Designing a minibinder against a transporter

A phenylalanine stands out from one strand of the target, in a site shared with valines, isoleucines and the face of a helix. The target is a transporter, possibly just one domain of it, and the binder is a 94-residue minibinder. All structures and binding outcomes here are computed, and none is measured.

Target sequence: MTIVKILELVGSSDNSWDDAVKNALADASKTVKHIVGIDVLGFKAEVADNKIANYKAHVKVAFSVER

Starting binder: SNDIYINFRPPEDATVQDFAPPLGILRSFVDDEEIKELLSEMVELVKKGDKKDEKRIEELAEKIKKKLEEEGYPNLHRFFKFLYYNYIRPLLAQ

The predicted pose of the binder on its target:
């Protein structure tokens, strides 16, 4: 029987929101195996000097485990 | 199990440009170089959001959709159709 568990993460990137998501997945992959999906809950940004300085992605990463 | 699902909640009052990042995310999960090239072009056109590109975006979408289905990406195929038909195409048509 397979159980799906969730990791909630904030990824970050100086380059783009999609790169922030990739960074969150890369970090999750260090801890868990069998990632099956991702819910992208929102994008945020840090602003400096009226420019985006850092991109943030709030995500839930789904992974499967065997019981 | 070989195919990852993606969910994305659009912002309220979304514009077509808001859908460029989730297309970029989709591109990250395909291995096929032709699909990656098609998605890269679509991302750039969606970032611009220029209505003059509507026909080219449609051509790209039909090619990407077909290839995602043929290459065995059923969840990514479903996610792509969600982005294009529910958001990108209607927003460009306004």
């Amino acid at each position: 029987m397979t159980i799906v568990k969730i990791l909630e993460l904030v990824g970050s990137s100086d380059n783009s929101w999609d790169d922030a998501v990739k960074n969150a997945l890369a970090d999750a992959s260090k801890t868990v195996k069998h990632i099956v999906g991702i819910d992208v809950l929102g994008f945020k940004a840090e602003v400096a000097d009226n420019k985006i300085a850092n991109y943030k992605a709030h995500v839930k990463v789904a992974f499967s485990v065997e019981r | 199990s070989n195919d990852i699902y993606i969910n994305f909640r659009p912002p309220e009052d979304a514009t077509v440009q808001d859908f460029a990042p989730p297309l970029g995310i989709l591109r990250s999960f395909v291995d096929d170089e032709e699909i990656k090239e098609l998605l890269s072009e679509m991302v750039e056109l969606v970032k611009k959001g220029d209505k003059k590109d509507e026909k080219r975006i449609e051509e790209l979408a039909e090619k990407i959709k077909k290839k995602l289905e043929e290459e065995g990406y059923p969840n990514l195929h479903r996610f792509f159709k969600f982005l294009y038909y529910n958001y990108i195409r209607p927003l460009l048509a306004q």

In the starting model, the binder's first strand pairs with a target strand, with Y5 and N7 making backbone hydrogen bonds to target V36, I38 and V40. Binder F8 and P21 meet the phenylalanine, target F43, while the binder's first helix lies against target W17, D18, V21 and L25. Each step mutates the running best, initially the starting binder, and is compared with it.

1. Q: What is the expected effect of I4V, I6L and F29W together on binding?
A: They are expected to diminish it. In the running best, loop residue I4 rests on target V36 and G37, strand residue I6 on target I38, and helix residue F29 on target L25. All three stay hydrophobic but change size or shape, and the variant cannot be placed reliably on the target. No single mutation can be blamed, and none is kept.

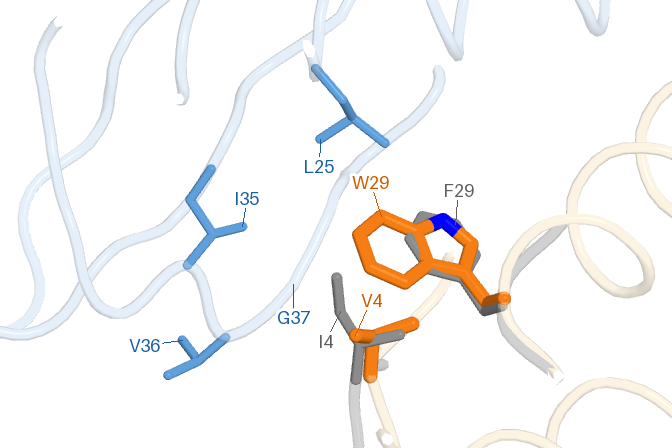
Binder F29W and I4V are laid onto the earlier pose near target L25, I35, V36 and G37, with old side chains gray, new ones orange and target residues blue. Only one of the repeated predictions is pictured each time, with dashes for its possible hydrogen bonds; the text goes by what most predictions agree on, which may be fewer bonds.

2. Q: Do Y5A, I6V and I25M together tend to improve or spoil binding?
A: They are predicted to spoil it. Alanine removes the binder ring that covers target V36, G37 and A62, valine shortens the side chain on target I38, and flexible methionine replaces the isoleucine against target D18 and V21. Lost packing is a plausible cause, but there is no trustworthy model of the new complex to confirm it. The running best stays.

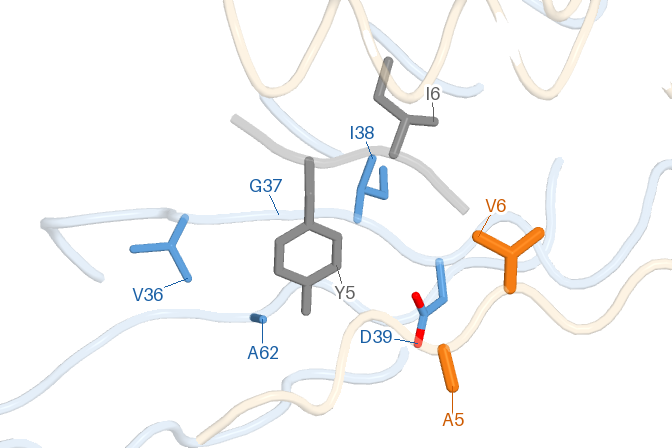
Binder Y5A and I6V are laid onto the earlier pose near target V36, G37, I38, D39 and A62.

3. Q: What is the verdict on I25H: tighter, looser or the same binding?
A: Looser, by prediction. Binder I25 points from the first helix toward target D18 and V21, and with histidine there the binding arrangement becomes uncertain. A polar ring probably fits against the target valine less well than a branched hydrocarbon does. Isoleucine stays.

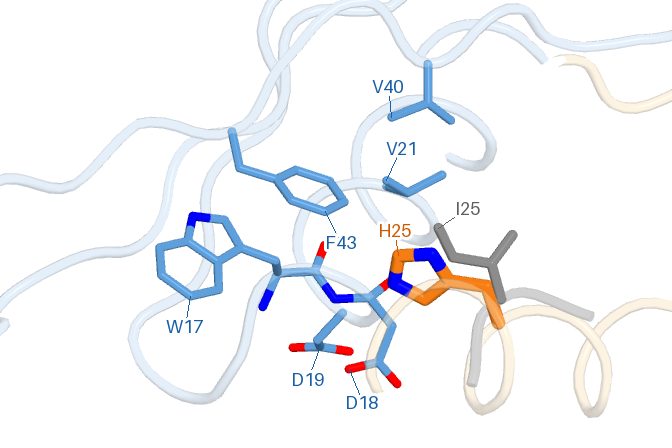
Binder I25H is laid onto the earlier pose near target W17, D18, V21, V40 and F43.

4. Q: If I6M, I25V and S28D go into the binder, is the complex more or less stable?
A: Less stable, as modelled, with no dependable placement of the binder. The first two mutations alter side chains that meet target I38, D18 and V21. The third puts a negative charge on the first helix, where serine only grazes target K22. Aspartate might pair with that lysine, but it might also be repelled by target D18. The effects cannot be separated, and all three are dropped.

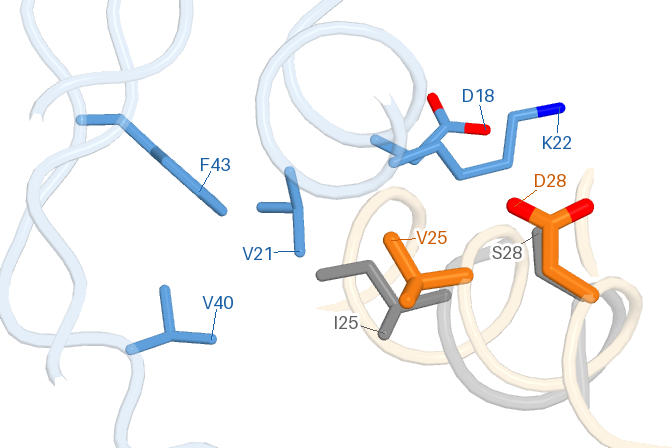
Binder I25V and S28D are laid onto the earlier pose near target D18, V21, K22, V40 and F43.

5. Q: What effect is S28I expected to have on binding?
A: It is expected to enhance binding greatly. Where serine hardly reaches target K22, isoleucine lies against target D18, V21 and K22. Binder P22 and I25 also gain contact with target F43. The larger, nonpolar side chain probably fills a gap between the helices, using the valine and the carbon portions of the charged residues. This variant becomes the running best.

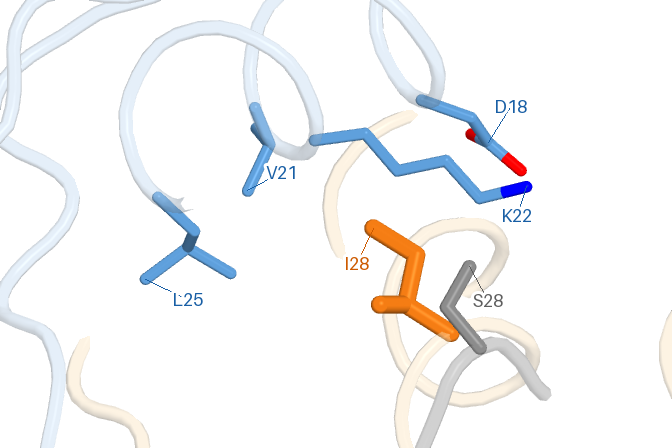
Binder S28I is shown with target D18, V21, K22 and L25.

6. Q: Does the combination of D3S, I6T and F8L tend to improve or spoil binding?
A: It is predicted to spoil it badly. Binder D3, in a loop, has no lasting target contact, but I6 meets target I38 and F8 meets target V40 and F43. Threonine adds polarity to this hydrophobic patch, and leucine removes an aromatic ring from it. Either could matter, but no credible complex emerges to tell them apart. None is kept.

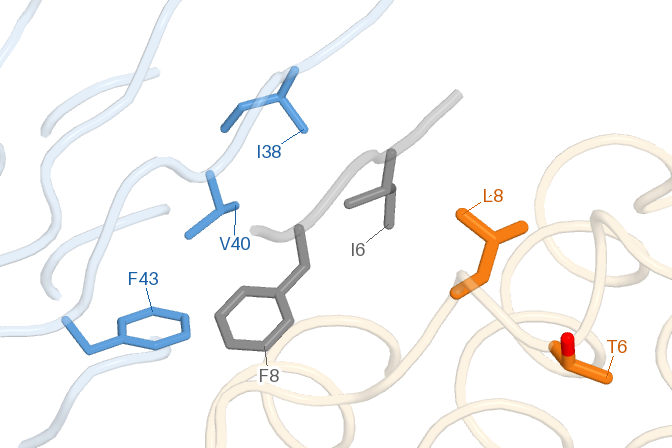
Binder F8L and I6T are laid onto the earlier pose near target I38, V40 and F43.

7. Q: Does N7T give tighter, looser or the same binding?
A: Looser, in the computation. Threonine in the binder's strand keeps the backbone hydrogen bonds to target I38 and V40, as well as a hydrogen bond to target D39. It loses asparagine's packing against D39, which may explain the decline, even though threonine generally suits strands. The running best is unchanged.

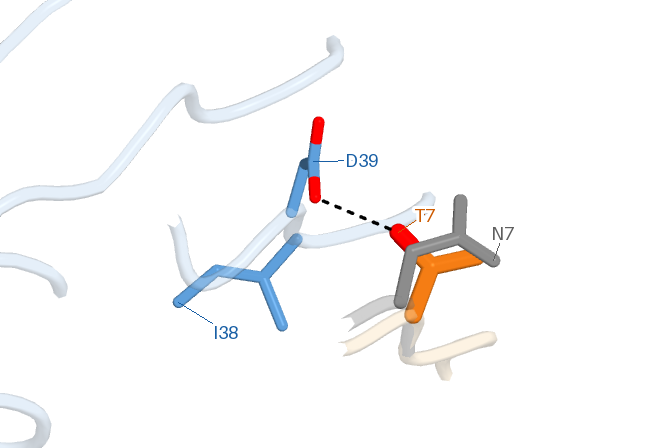
Binder N7T is shown with target I38 and D39.

8. Q: With P22L in the binder, is the complex more or less stable?
A: About equally stable, by prediction. Leucine touches target F43 from the first helix, as proline does. Elsewhere, binder F8 loses contact with target F43, binder R9 loses a backbone hydrogen bond to target V40, and binder R27 loses a salt bridge to target D18. The contacts do not show what offsets these losses. The variant is not carried forward.

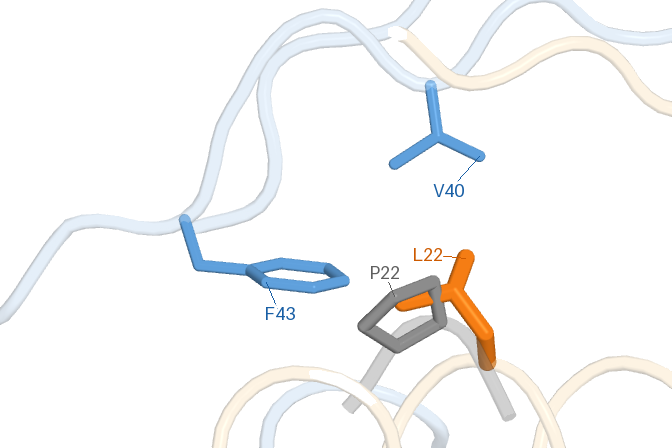
Binder P22L is shown with target V40 and F43.

9. Q: What is the expected effect of I28E?
A: It is expected to diminish binding sharply. Binder I28 covers target D18, V21 and K22, whereas the glutamate variant has no convincing bound arrangement. Burying a charge beside V21 and near D18 probably costs more than pairing with K22 could return. This fits the result for aspartate in step 4, although that mutation is not isolated. I28 stays.

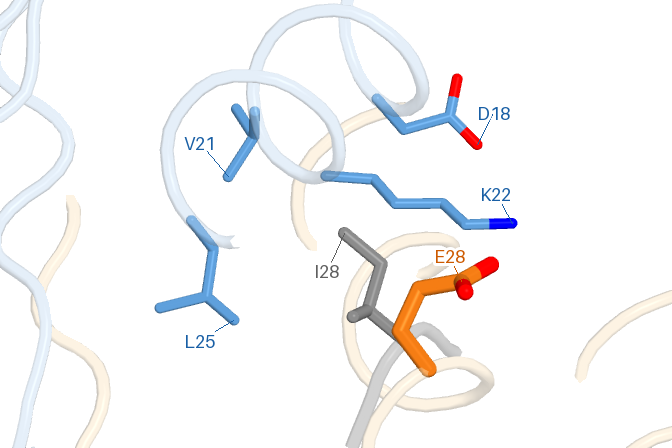
Binder I28E is shown with target D18, V21, K22 and L25.

10. Q: Does I4L tend to improve or spoil binding?
A: It tends to spoil it, in the model. Leucine in this binder loop touches target V36 and G37 just as isoleucine does, so the contacts do not explain the loss. The position of the side-chain branch may matter for the fit. I4 stays.

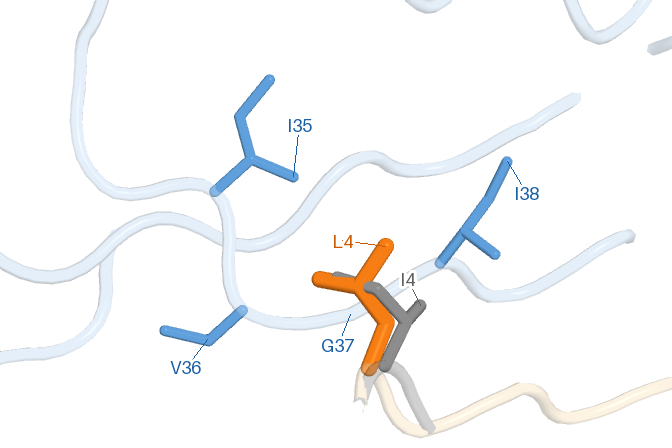
Binder I4L is shown with target I35, V36, G37 and I38.

11. Q: What is the verdict on N7T, F8Y and P22L together: tighter, looser or the same?
A: Tighter, by prediction. Binder T7 keeps the strand pairing and the hydrogen bond to target D39, but not the packing on it. Binder Y8 holds target V40 and gives up F43, while L22 now reaches both. Binder R9 loses its backbone bond to target V40, and I28 its contact with target D18. Alone, N7T is unfavorable and P22L neutral, so the mutations may work cooperatively; without F8Y alone, the tyrosine cannot take the credit. All three enter the running best.

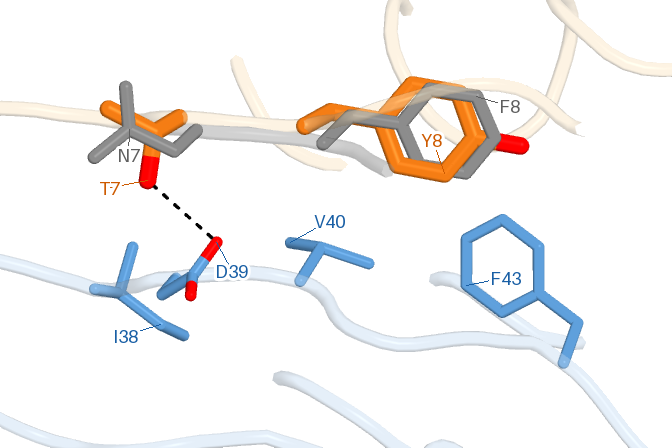
Binder N7T and F8Y are shown with target I38, D39, V40 and F43.

12. Q: If V43I goes into the binder, is the complex more or less stable?
A: More stable, as computed. Binder position 43 lies in the second helix and has no steady target contact with either side chain. The only contact change is that binder I28 loses target V21, which does not explain the gain. The extra carbon may improve packing within the binder. V43I joins the running best.

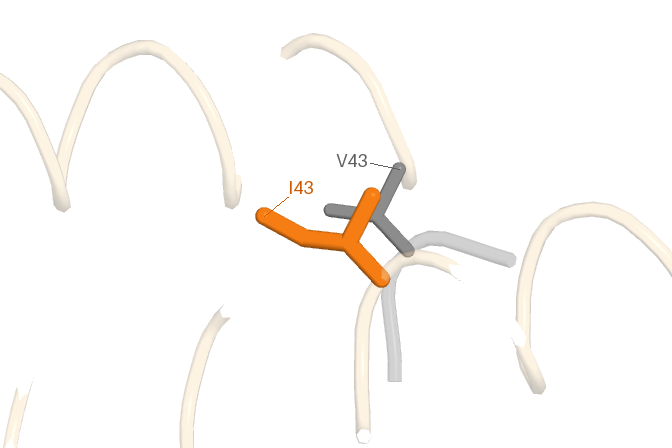
Binder V43I is shown, with no target residue close enough to draw.

13. Q: How is F29L expected to affect binding?
A: It is expected to have little or no effect. Phenylalanine in the first helix rests on target L25, which the smaller leucine only brushes. Binder I25 also loses target F43, but binder I4 gains target I38 and binder I28 regains target D18. These changes may cancel, and F29 stays.

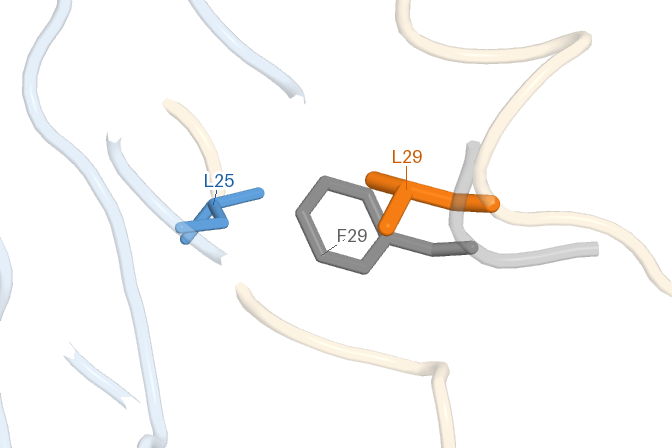
Binder F29L is shown with target L25.

14. Q: Do A14P, I25V and F80L together tend to improve or spoil binding?
A: They seem to do neither, in the prediction. Binder positions 14, in a loop, and 80, in the fourth helix, make no lasting target contact before or after. Valine at 25 keeps target D18 and V21 but falls short of V40 and F43. Binder L22 picks up target V40 and binder I28 picks up target V21, perhaps in compensation. The running best stays.

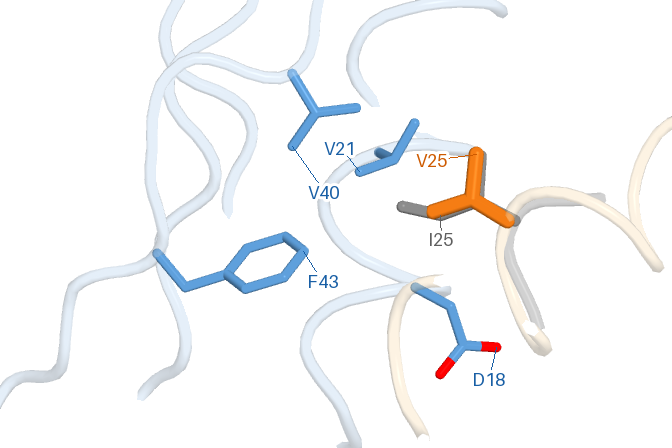
Binder I25V is shown with target D18, V21, V40 and F43.

15. Q: Is binding tighter, looser or the same with I6N?
A: Much looser, by prediction. Binder I6 lies against target I38 across the paired strands, and with asparagine the binder's position is no longer well defined. A polar amide is probably a poor partner for that isoleucine, and it also favors strands less. Changes at position 6 may therefore contribute to the losses in steps 1, 2, 4 and 6. I6 stays.

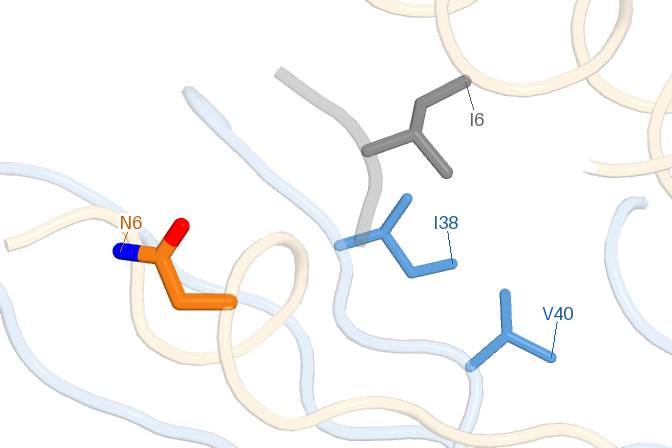
Binder I6N is laid onto the earlier pose near target I38 and V40.

16. Q: Does E37K in the binder make the complex more or less stable?
A: About equally stable, as modelled. The mutation reverses a charge on the second helix, but neither glutamate nor lysine steadily touches the target, which probably explains the indifference. It is not kept.

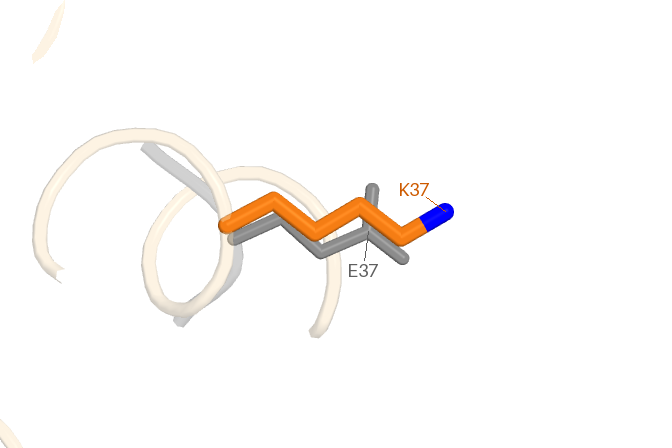
Binder E37K is shown, with no target residue close enough to draw.

17. Q: What is the expected effect of I25V on its own?
A: It is expected to have essentially no effect. As in step 14, valine keeps target D18 and V21 and loses V40 and F43. Binder L22, I28 and F29 gain contact with target V40, V21 and I38, respectively, so neighbors appear to make up for the shorter side chain. The running best keeps I25.

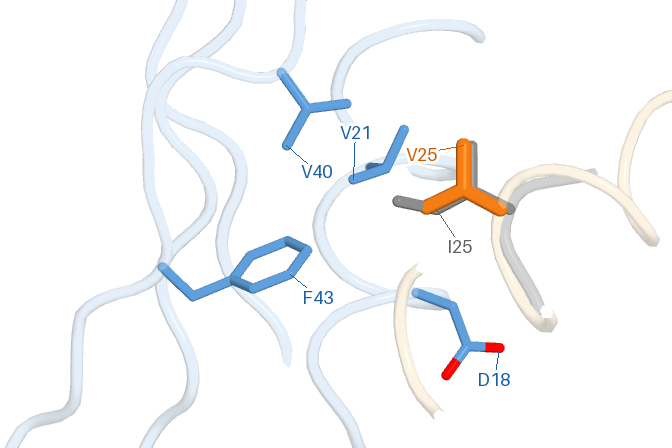
Binder I25V is shown with target D18, V21, V40 and F43.

18. Q: Does A14P alone tend to improve or spoil binding?
A: It is predicted to do neither. This binder loop position forms no steady target contact as alanine or proline, and it seems to tolerate the stiffer backbone. The mutation is not kept.

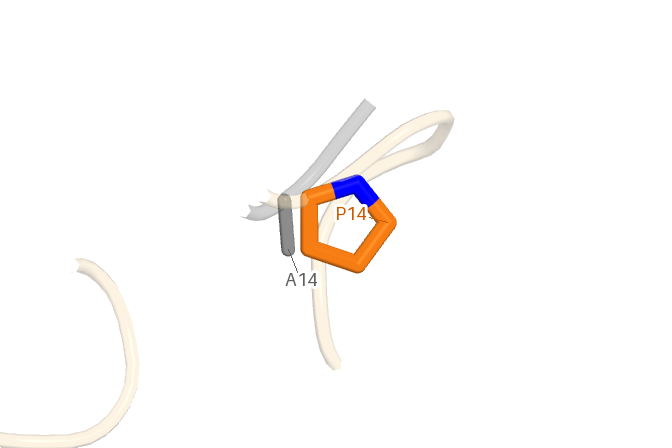
Binder A14P is shown, with no target residue close enough to draw.

The best design overall comes from step 12 and carries N7T, F8Y, P22L, S28I and V43I. It is predicted to bind far better than the starting binder, and its interface is modelled with confidence.

Final binder: SNDIYITYRPPEDATVQDFAPLLGILRIFVDDEEIKELLSEMIELVKKGDKKDEKRIEELAEKIKKKLEEEGYPNLHRFFKFLYYNYIRPLLAQ

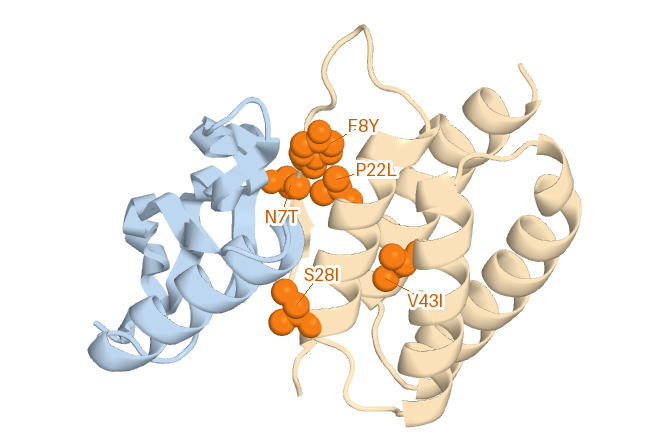
The whole final complex is shown with the target pale blue, the binder pale orange and the side chains that differ from the start as orange spheres.

Against this target, the predictions favor a paired strand beside a hydrophobic helix face. Binder Y5 and T7 make the backbone hydrogen bonds to target V36, I38 and V40, and T7 also bonds to target D39. Isoleucine is the favored residue among those tried at binder position 4, over target V36 and G37, and at position 6, against target I38.

On the helix, binder P21, L22 and I25 gather around target F43, I28 rests on target K22, and F29 meets target L25. A branched, nonpolar side chain at 28 gives the largest predicted gain. Position 25 accepts isoleucine or valine, and 29 accepts phenylalanine or leucine. T7, Y8 and L22 are favored as a set, and binder I43 helps without steadily touching the target.

The predictions argue most strongly against asparagine at binder position 6 and glutamate at 28, and also against histidine at 25, leucine at 4 and N7T on its own. They favor keeping positions 6, 25 and 28 nonpolar, even where charged target residues lie close by.